Engineer: A protein surface that mixes greasy side chains, charges and exposed backbone asks a binder to displace water without leaving polar groups unpartnered. Our target is bacterial ribosome-binding factor A, and our binder is a nanobody, numbered sequentially rather than by an antibody scheme.

Target: MADRIGKPVSQRQLRVGEMIRQSLGMIFARNEAKVPNLETNTITVTEVKMSQDLKIAKAYVLPLGGKDSELVIKKLKECSFLIRKALSKKIIMKYLPKILFAKDDSFEYAEKIENLIKQTNK

Starting nanobody: QLQLVESGGGLVQAGGSLRLSCTASGSLLQMGWFRQGPGKEREFVAVINLPLGVTYYVDSVKGRFTISRDNAKNTLYLQMNSLKSEDTAVYYCAAIQRTGSYYRYYWGKGTRVTVSS

Here is the predicted structure of the unmutated complex.
């Protein structure tokens, strides 16, 4: 499984990424980070991609219903220290990674493909 | 493709109860209820994380509304008790489903709840 630019992703990157995804999912579902003015319990963490040195975790998120996705990303970025603090209480790592947030746009891609299929199958 | 079908809305007197239903099938990660009152933005009401069973509510409905899921019937419920005029809104079911390697969110078409005083 290759990264966006084609570099191979190690098994350790995959395992650590999945561990962090599960921990962030639980933190969000239970509102454990206490992000001001943001309902994290409606936000799904869909994937976490680790840098090769495991110092950066890029978390992809999808708000339920897709509402205000850009505002959600901005707020998560602004409050990443709270989320990282909550993560530090859930997992024990020698070096806790910096957490970056990005919108999961797989919905838009799937919708685009469905529309192309409809046009060809008519 | 997932379809969300809401039912259970109607006219009810303040203090009364209604139970909303939303039928949805498939591999769902999260389901919830949102509402949109007259002249207002759509707002979060309640959510259930399906793998964990964890629920969460907006403060204005805590203690009055209960979200639950009947997996055998593929149905999400919102039991609404002690209704207030402020609860008047169109209520929307929402879900996140994993389809292969990607995720999609869905909205229902909504069911109207009117609370008369």
């Amino acid at each position: 499984m290759a990264d966006r630019i084609g570099k191979p992703v190690s098994q350790r990157q995959l395992r650590v990424g999945e561990m962090i995804r599960q921990s962030l999912g639980m933190i969000f579902a239970r509102n454990e980070a206490k992000v001001p003015n943001l309902e994290t319990n409606t936000i799904t963490v869909t994937e976490v991609k680790m840098s090769q040195d495991l110092k950066i975790a890029k978390a992809y998120v999808l708000p339920l219903g897709g509402k205000d996705s850009e505002l959600v990303i901005k707020k998560l970025k602004e409050c990443s220290f709270l989320i990282r603090k909550a993560l530090s209480k859930k997992i024990i790592m020698k070096y806790l990674p910096k957490i970056l947030f990005a919108k999961d746009d797989s919905f838009e891609y799937a919708e685009k493909i469905e529309n192309l299929i409809k046009q060809t199958n008519k | 493709q997932l379809q969300l079908v809401e039912s259970g809305g109607g006219l009810v007197q303040a203090g009364g109860s209604l139970r909303l239903s939303c039928t949805a099938s498939g591999s769902l990660l999260q389901m919830g209820w949102f509402r949109q009152g007259p002249g207002k933005e759509r707002e979060f009401v309640a959510v259930i994380n399906l793998p964990l069973g964890v629920t969460y509510y907006v403060d204005s409905v805590k203690g009055r509304f209960t979200i639950s899921r009947d997996n055998a019937k593929n149905t999400l419920y919102l039991q609404m008790n002690s209704l207030k005029s402020e609860d008047t809104a169109v209520y929307y079911c929402a879900a996140i489903q994993r389809t292969g390697s990607y995720y999609r969110y869905y909205w229902g078409k909504g069911t109207r709840v009117t609370v008369s005083s």

Analyst: All structures and binding outcomes here are computed, not measured. Each mutation is made in the nanobody and judged against the parent sequence, the best design so far.

Engineer: Is the Leu52Thr design worse at binding than the parent sequence?

Analyst: Yes, it is predicted to be worse. Leu52 only grazes target Met26 and Ala29, and with threonine no reliable pose emerges. A smaller, more polar side chain may suit this nonpolar helical patch less well.

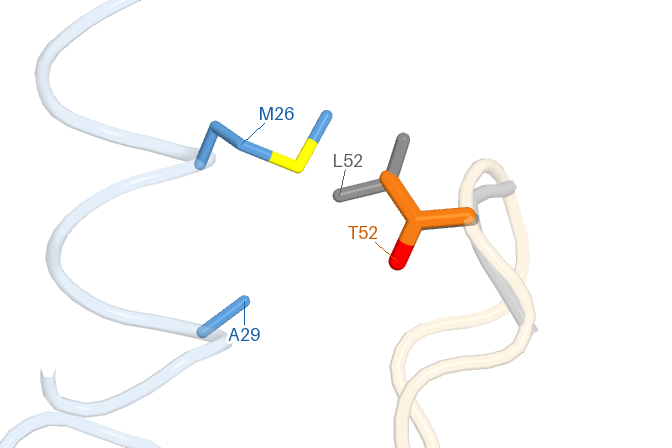
Leu52Thr near target Met26 and Ala29, with the old side chain gray, the new one orange and target residues blue. Only one of the repeated predictions is pictured each time, with dashes for its possible hydrogen bonds; the text counts only contacts that most of the models share.

Engineer: Does Leu52Phe outperform the parent sequence?

Analyst: Yes, in the predictions it does. Phe52 rests against target Gly25 and Met26, and binder Tyr102 gains contact with target Tyr109. Glycine has no side chain, which probably leaves room for a flat ring against the helix. Phe52 is carried forward.

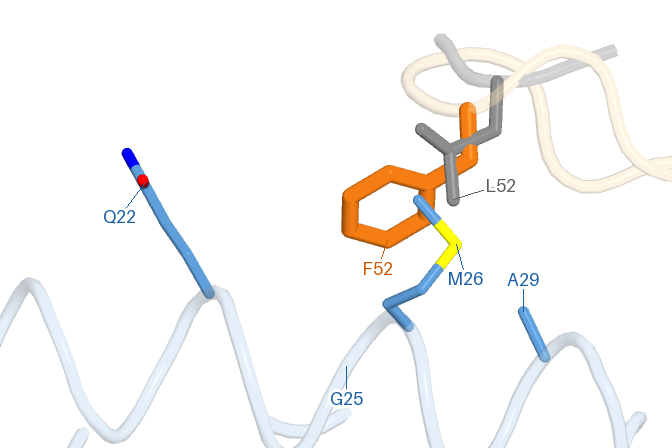
Leu52Phe with target Gln22, Gly25, Met26 and Ala29.

Engineer: Before I put Gln30Asp on the order sheet, does it hurt binding?

Analyst: Yes, predicted binding suffers badly. Gln30 hydrogen-bonds to the backbone of target Asn41 and packs against target Thr42, whereas the mutant cannot be placed with confidence. Aspartate is shorter, charged and lacks an amide donor, so it probably cannot serve that loop.

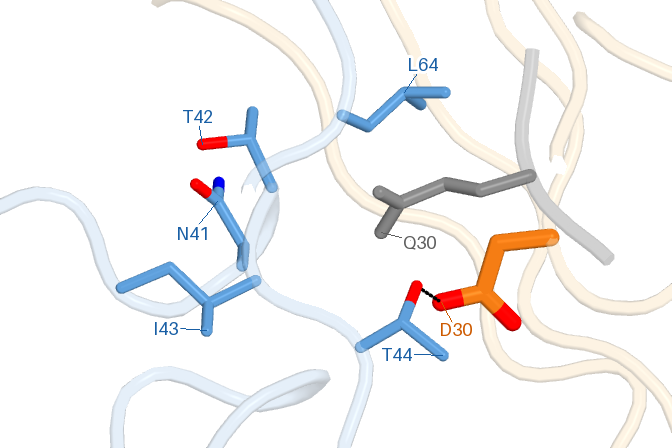
Gln30Asp with target Asn41, Thr42 and Thr44.

Engineer: How would you characterise the impact of Arg104Ile on the bound state?

Analyst: The modelled bound state is greatly destabilised. Arg104 lies against target Phe107, and the isoleucine design finds no convincing pose. A long, flexible side chain with a flat cationic tip may suit that ring better than a short, branched one.

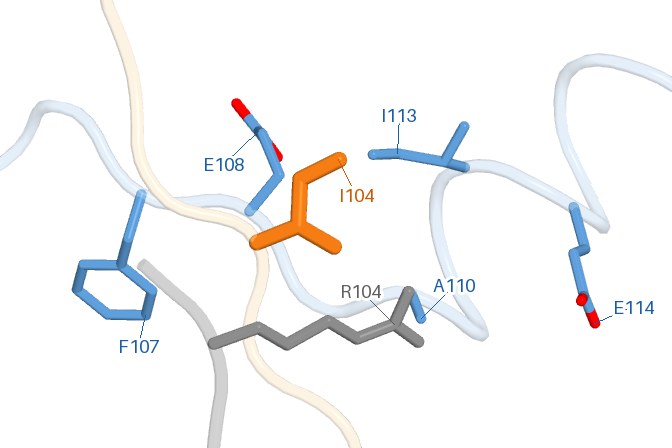
Arg104Ile with target Phe107, Glu108 and Ala110.

Engineer: Would Phe52His be a stronger or a weaker candidate?

Analyst: Much weaker, by prediction. Phe52 covers target Gly25 and Met26, but with histidine the pose is uncertain. An aromatic ring alone seems insufficient: like threonine, histidine may be too polar here.

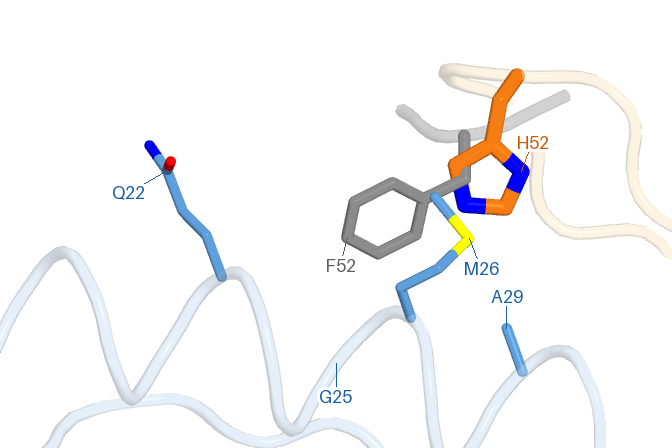
Phe52His with target Gln22, Gly25, Met26 and Ala29.

Engineer: Is Tyr103Met worse at binding than the parent sequence?

Analyst: Yes, it is computed to be worse. Methionine keeps the packing against target Thr46 but loses tyrosine's hydrogen bond to that residue's backbone. Main-chain hydrogen bonds to target Ser106 and Phe107 also go, and binder Tyr102 leaves target Tyr109. Tyr103 may therefore help position its whole loop.

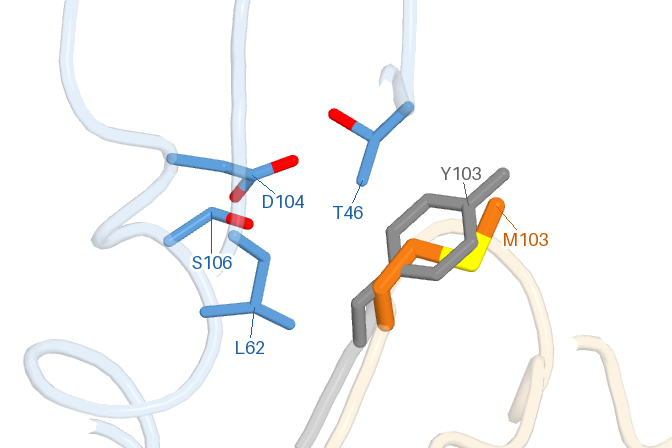
Tyr103Met with target Thr46, Leu62, Asp104 and Ser106.

Engineer: Does Gln30Ala outperform the parent sequence?

Analyst: No, it is predicted to underperform severely, with no dependable pose. Alanine adds no charge, so the likely problem it shares with aspartate is losing glutamine's reach and hydrogen bond to the target's Asn41 backbone.

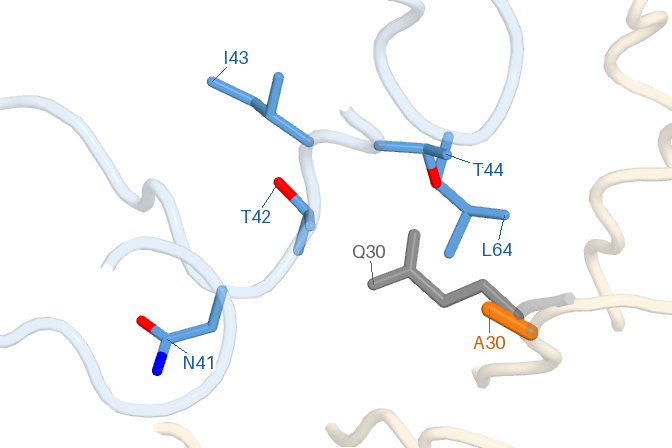
Gln30Ala laid onto the parent's pose, with target Asn41, Thr42 and Thr44.

Engineer: Before I order Tyr102Gln, does it hurt binding?

Analyst: No, it is predicted to be essentially neutral. Tyrosine's packing against target Ser106 and Tyr109 gives way to a hydrogen bond with the Ser106 backbone and contact with target Phe107. Binder Tyr103 also reaches target Thr44. The trade seems even, and Tyr102 stays.

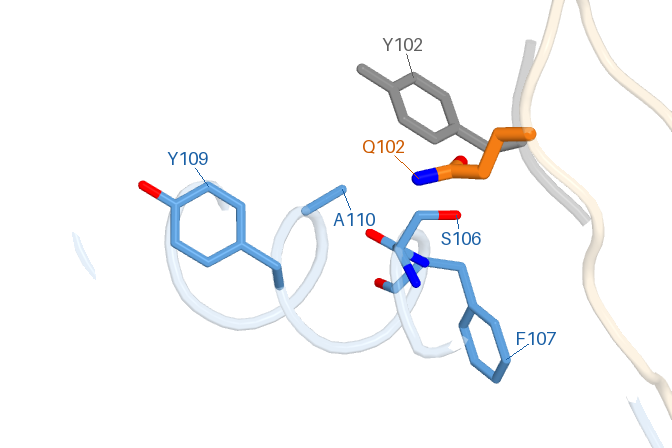
Tyr102Gln with target Ser106, Phe107, Tyr109 and Ala110.

Engineer: What does Pro51Glu do to the bound state?

Analyst: The modelled bound state is stabilised. Proline makes no lasting target contact, while glutamate forms a salt bridge with target Arg21, and neighbouring binder Phe52 adds contact with target Gln22. Charge pairing probably helps, though freeing the backbone from proline could contribute. Glu51 joins the parent sequence.

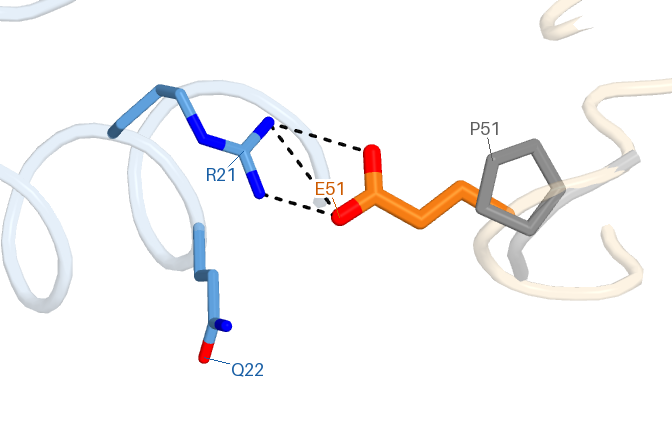
Pro51Glu with target Arg21 and Gln22.

Engineer: Would Arg104Leu be a stronger or a weaker candidate?

Analyst: Weaker, the prediction suggests. Leucine keeps the contact with target Phe107 and adds target Ala110, so packing does not explain the loss. Together with isoleucine, it suggests that hydrocarbon cannot replace arginine's charge or length.

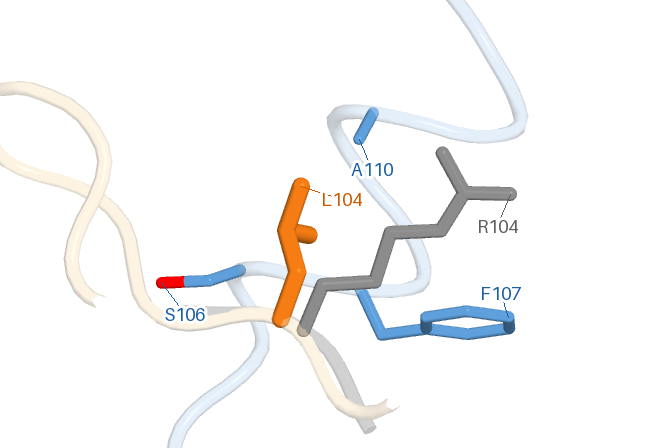
Arg104Leu with target Ser106, Phe107 and Ala110.

Engineer: Is Tyr105His worse at binding than the parent sequence?

Analyst: No, their predicted binding is comparable. Histidine stays against target Gly65 and Gly66 but loses target Leu62. Binder Tyr102 gains target Phe107 and Ala110, perhaps compensating. The parent keeps Tyr105.

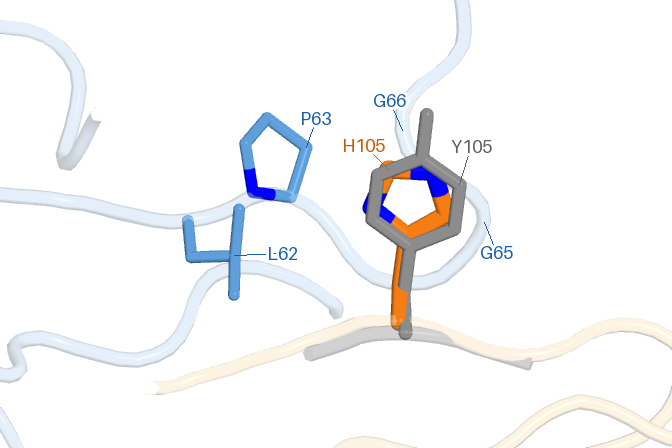
Tyr105His with target Leu62, Pro63, Gly65 and Gly66.

Engineer: Does Leu29Val outperform the parent sequence?

Analyst: Yes, it is predicted to bind better, and Val29 is kept. Leucine has no persistent target contact, and valine merely brushes target Thr44. Binder Tyr102 gains target Phe107, while binder Tyr103 loses its backbone hydrogen bond to target Ser106. These contacts do not clearly explain the gain, which may come from loop shape.

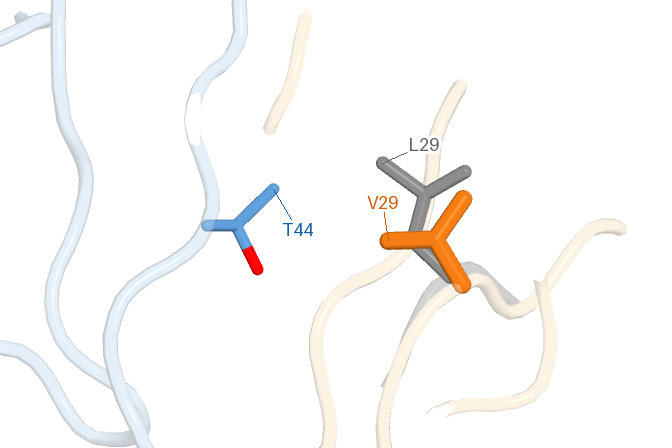
Leu29Val with target Thr44.

Engineer: Before Ile96Tyr goes on the order sheet, does it hurt binding?

Analyst: Yes, computed binding suffers greatly. Ile96 nestles against target Leu62 and Leu64. Tyrosine keeps Leu62 but trades Leu64 for target Thr44 and Thr46. Binder Tyr105 shifts from target Leu62 to Phe107, which binder Tyr102 loses. The bulky ring probably disrupts a close aliphatic fit.

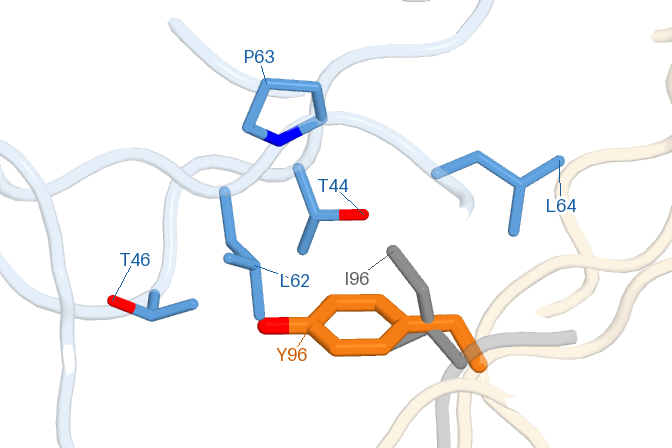
Ile96Tyr with target Thr44, Thr46, Leu62 and Leu64.

Engineer: How would you characterise the impact of Tyr105Leu?

Analyst: The bound state's predicted stability is about unaltered. Leucine contacts target Leu64 instead of Leu62, Gly65 and Gly66. Binder Trp107 loses its hydrogen bond to the target's Gly65 backbone, while binder Phe34 gains packing there, possibly offsetting it. The mutation is not kept.

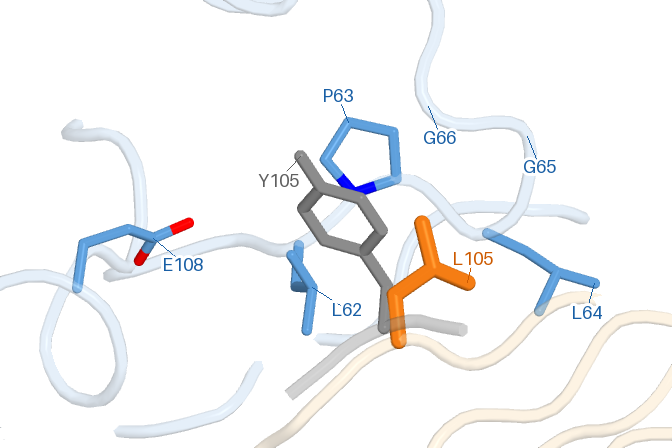
Tyr105Leu with target Leu62, Leu64, Gly65 and Gly66.

Engineer: Would Tyr105Arg be a stronger or a weaker candidate?

Analyst: Neither; it is modelled as equivalent, so the parent stands. Arginine also moves to target Leu64, and binder Trp107 again loses its hydrogen bond. Binder Gln30 gains target Leu64, and binder Phe34 gains target Gly65 and Gly66. Neighbours seem able to cover what tyrosine vacates.

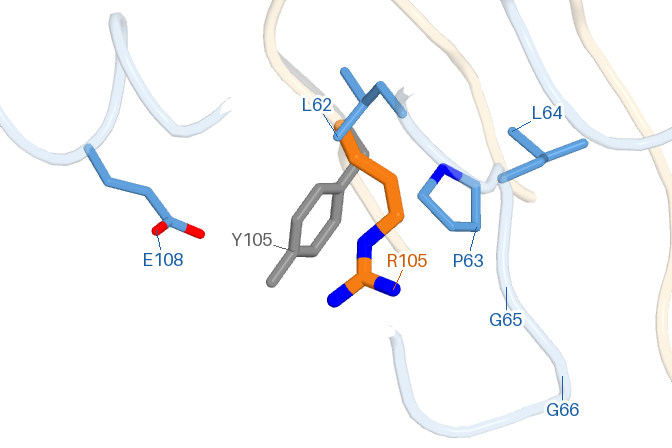
Tyr105Arg with target Leu62, Leu64, Gly65 and Gly66.

Engineer: Is Tyr56Lys worse at binding than the parent sequence?

Analyst: No, they are comparable in the predictions. Lysine preserves tyrosine's contact with target Asn41 and adds target Arg30, where like charges may limit any benefit. Binder Tyr103 gains target Thr44, while binder Tyr105 loses target Leu62. Tyr56 stays.

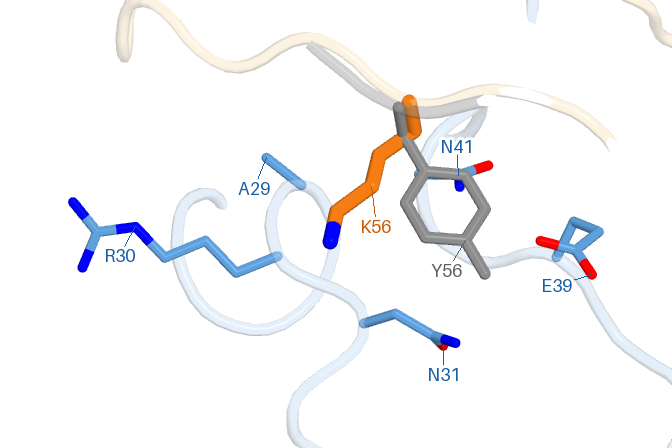
Tyr56Lys with target Arg30, Glu39 and Asn41.

Engineer: Does Tyr105Glu outperform the parent sequence?

Analyst: No, they are expected to perform alike, and tyrosine remains. Glutamate swaps the ring's packing for contact with target Leu64 and a hydrogen bond to the target's Gly65 backbone, as binder Trp107 loses its own. Binder Gln30 and Phe34 gain target Leu64 and Gly65 respectively, and binder Tyr103 hydrogen-bonds to the target's Thr46 backbone. Position 105 apparently tolerates either charge.

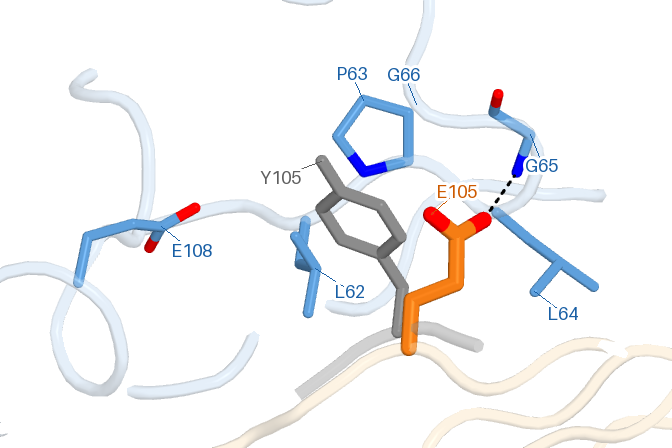
Tyr105Glu with target Leu62, Leu64, Gly65 and Gly66.

Engineer: Which design ranks best overall?

Analyst: Leu29Val/Pro51Glu/Leu52Phe, which has a confidently modelled interface and is predicted to bind far better than the start.

Its sequence: QLQLVESGGGLVQAGGSLRLSCTASGSLVQMGWFRQGPGKEREFVAVINLEFGVTYYVDSVKGRFTISRDNAKNTLYLQMNSLKSEDTAVYYCAAIQRTGSYYRYYWGKGTRVTVSS

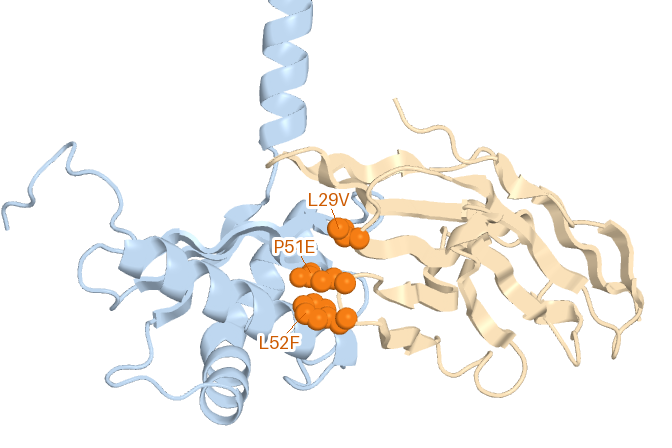
The final complex, with the target pale blue, the binder pale orange and the Leu29Val/Pro51Glu/Leu52Phe side chains as orange spheres.

Engineer: So what does this target want from a binder?

Analyst: The predictions favor glutamine at binder position 30, which in the final model hydrogen-bonds to target Thr44 and the Asn41 backbone. They favor compact, aliphatic isoleucine at 96 against target Leu62 and Leu64, and tyrosine at 103 against target Thr46. At 104 they prefer arginine, which lies on target Phe107 and, in the final model, forms a salt bridge with target Glu111.

They also favor an acid at binder 51 facing target Arg21, a nonpolar ring at 52 over target Gly25 and Met26, and valine over leucine at 29. Binder position 105 accepts varied chemistry, while 102 tolerates glutamine and 56 lysine, all without predicted gain. The changes to avoid are shorter side chains at 30, polar ones at 52, a bulky ring at 96, methionine at 103 and aliphatic replacements at 104.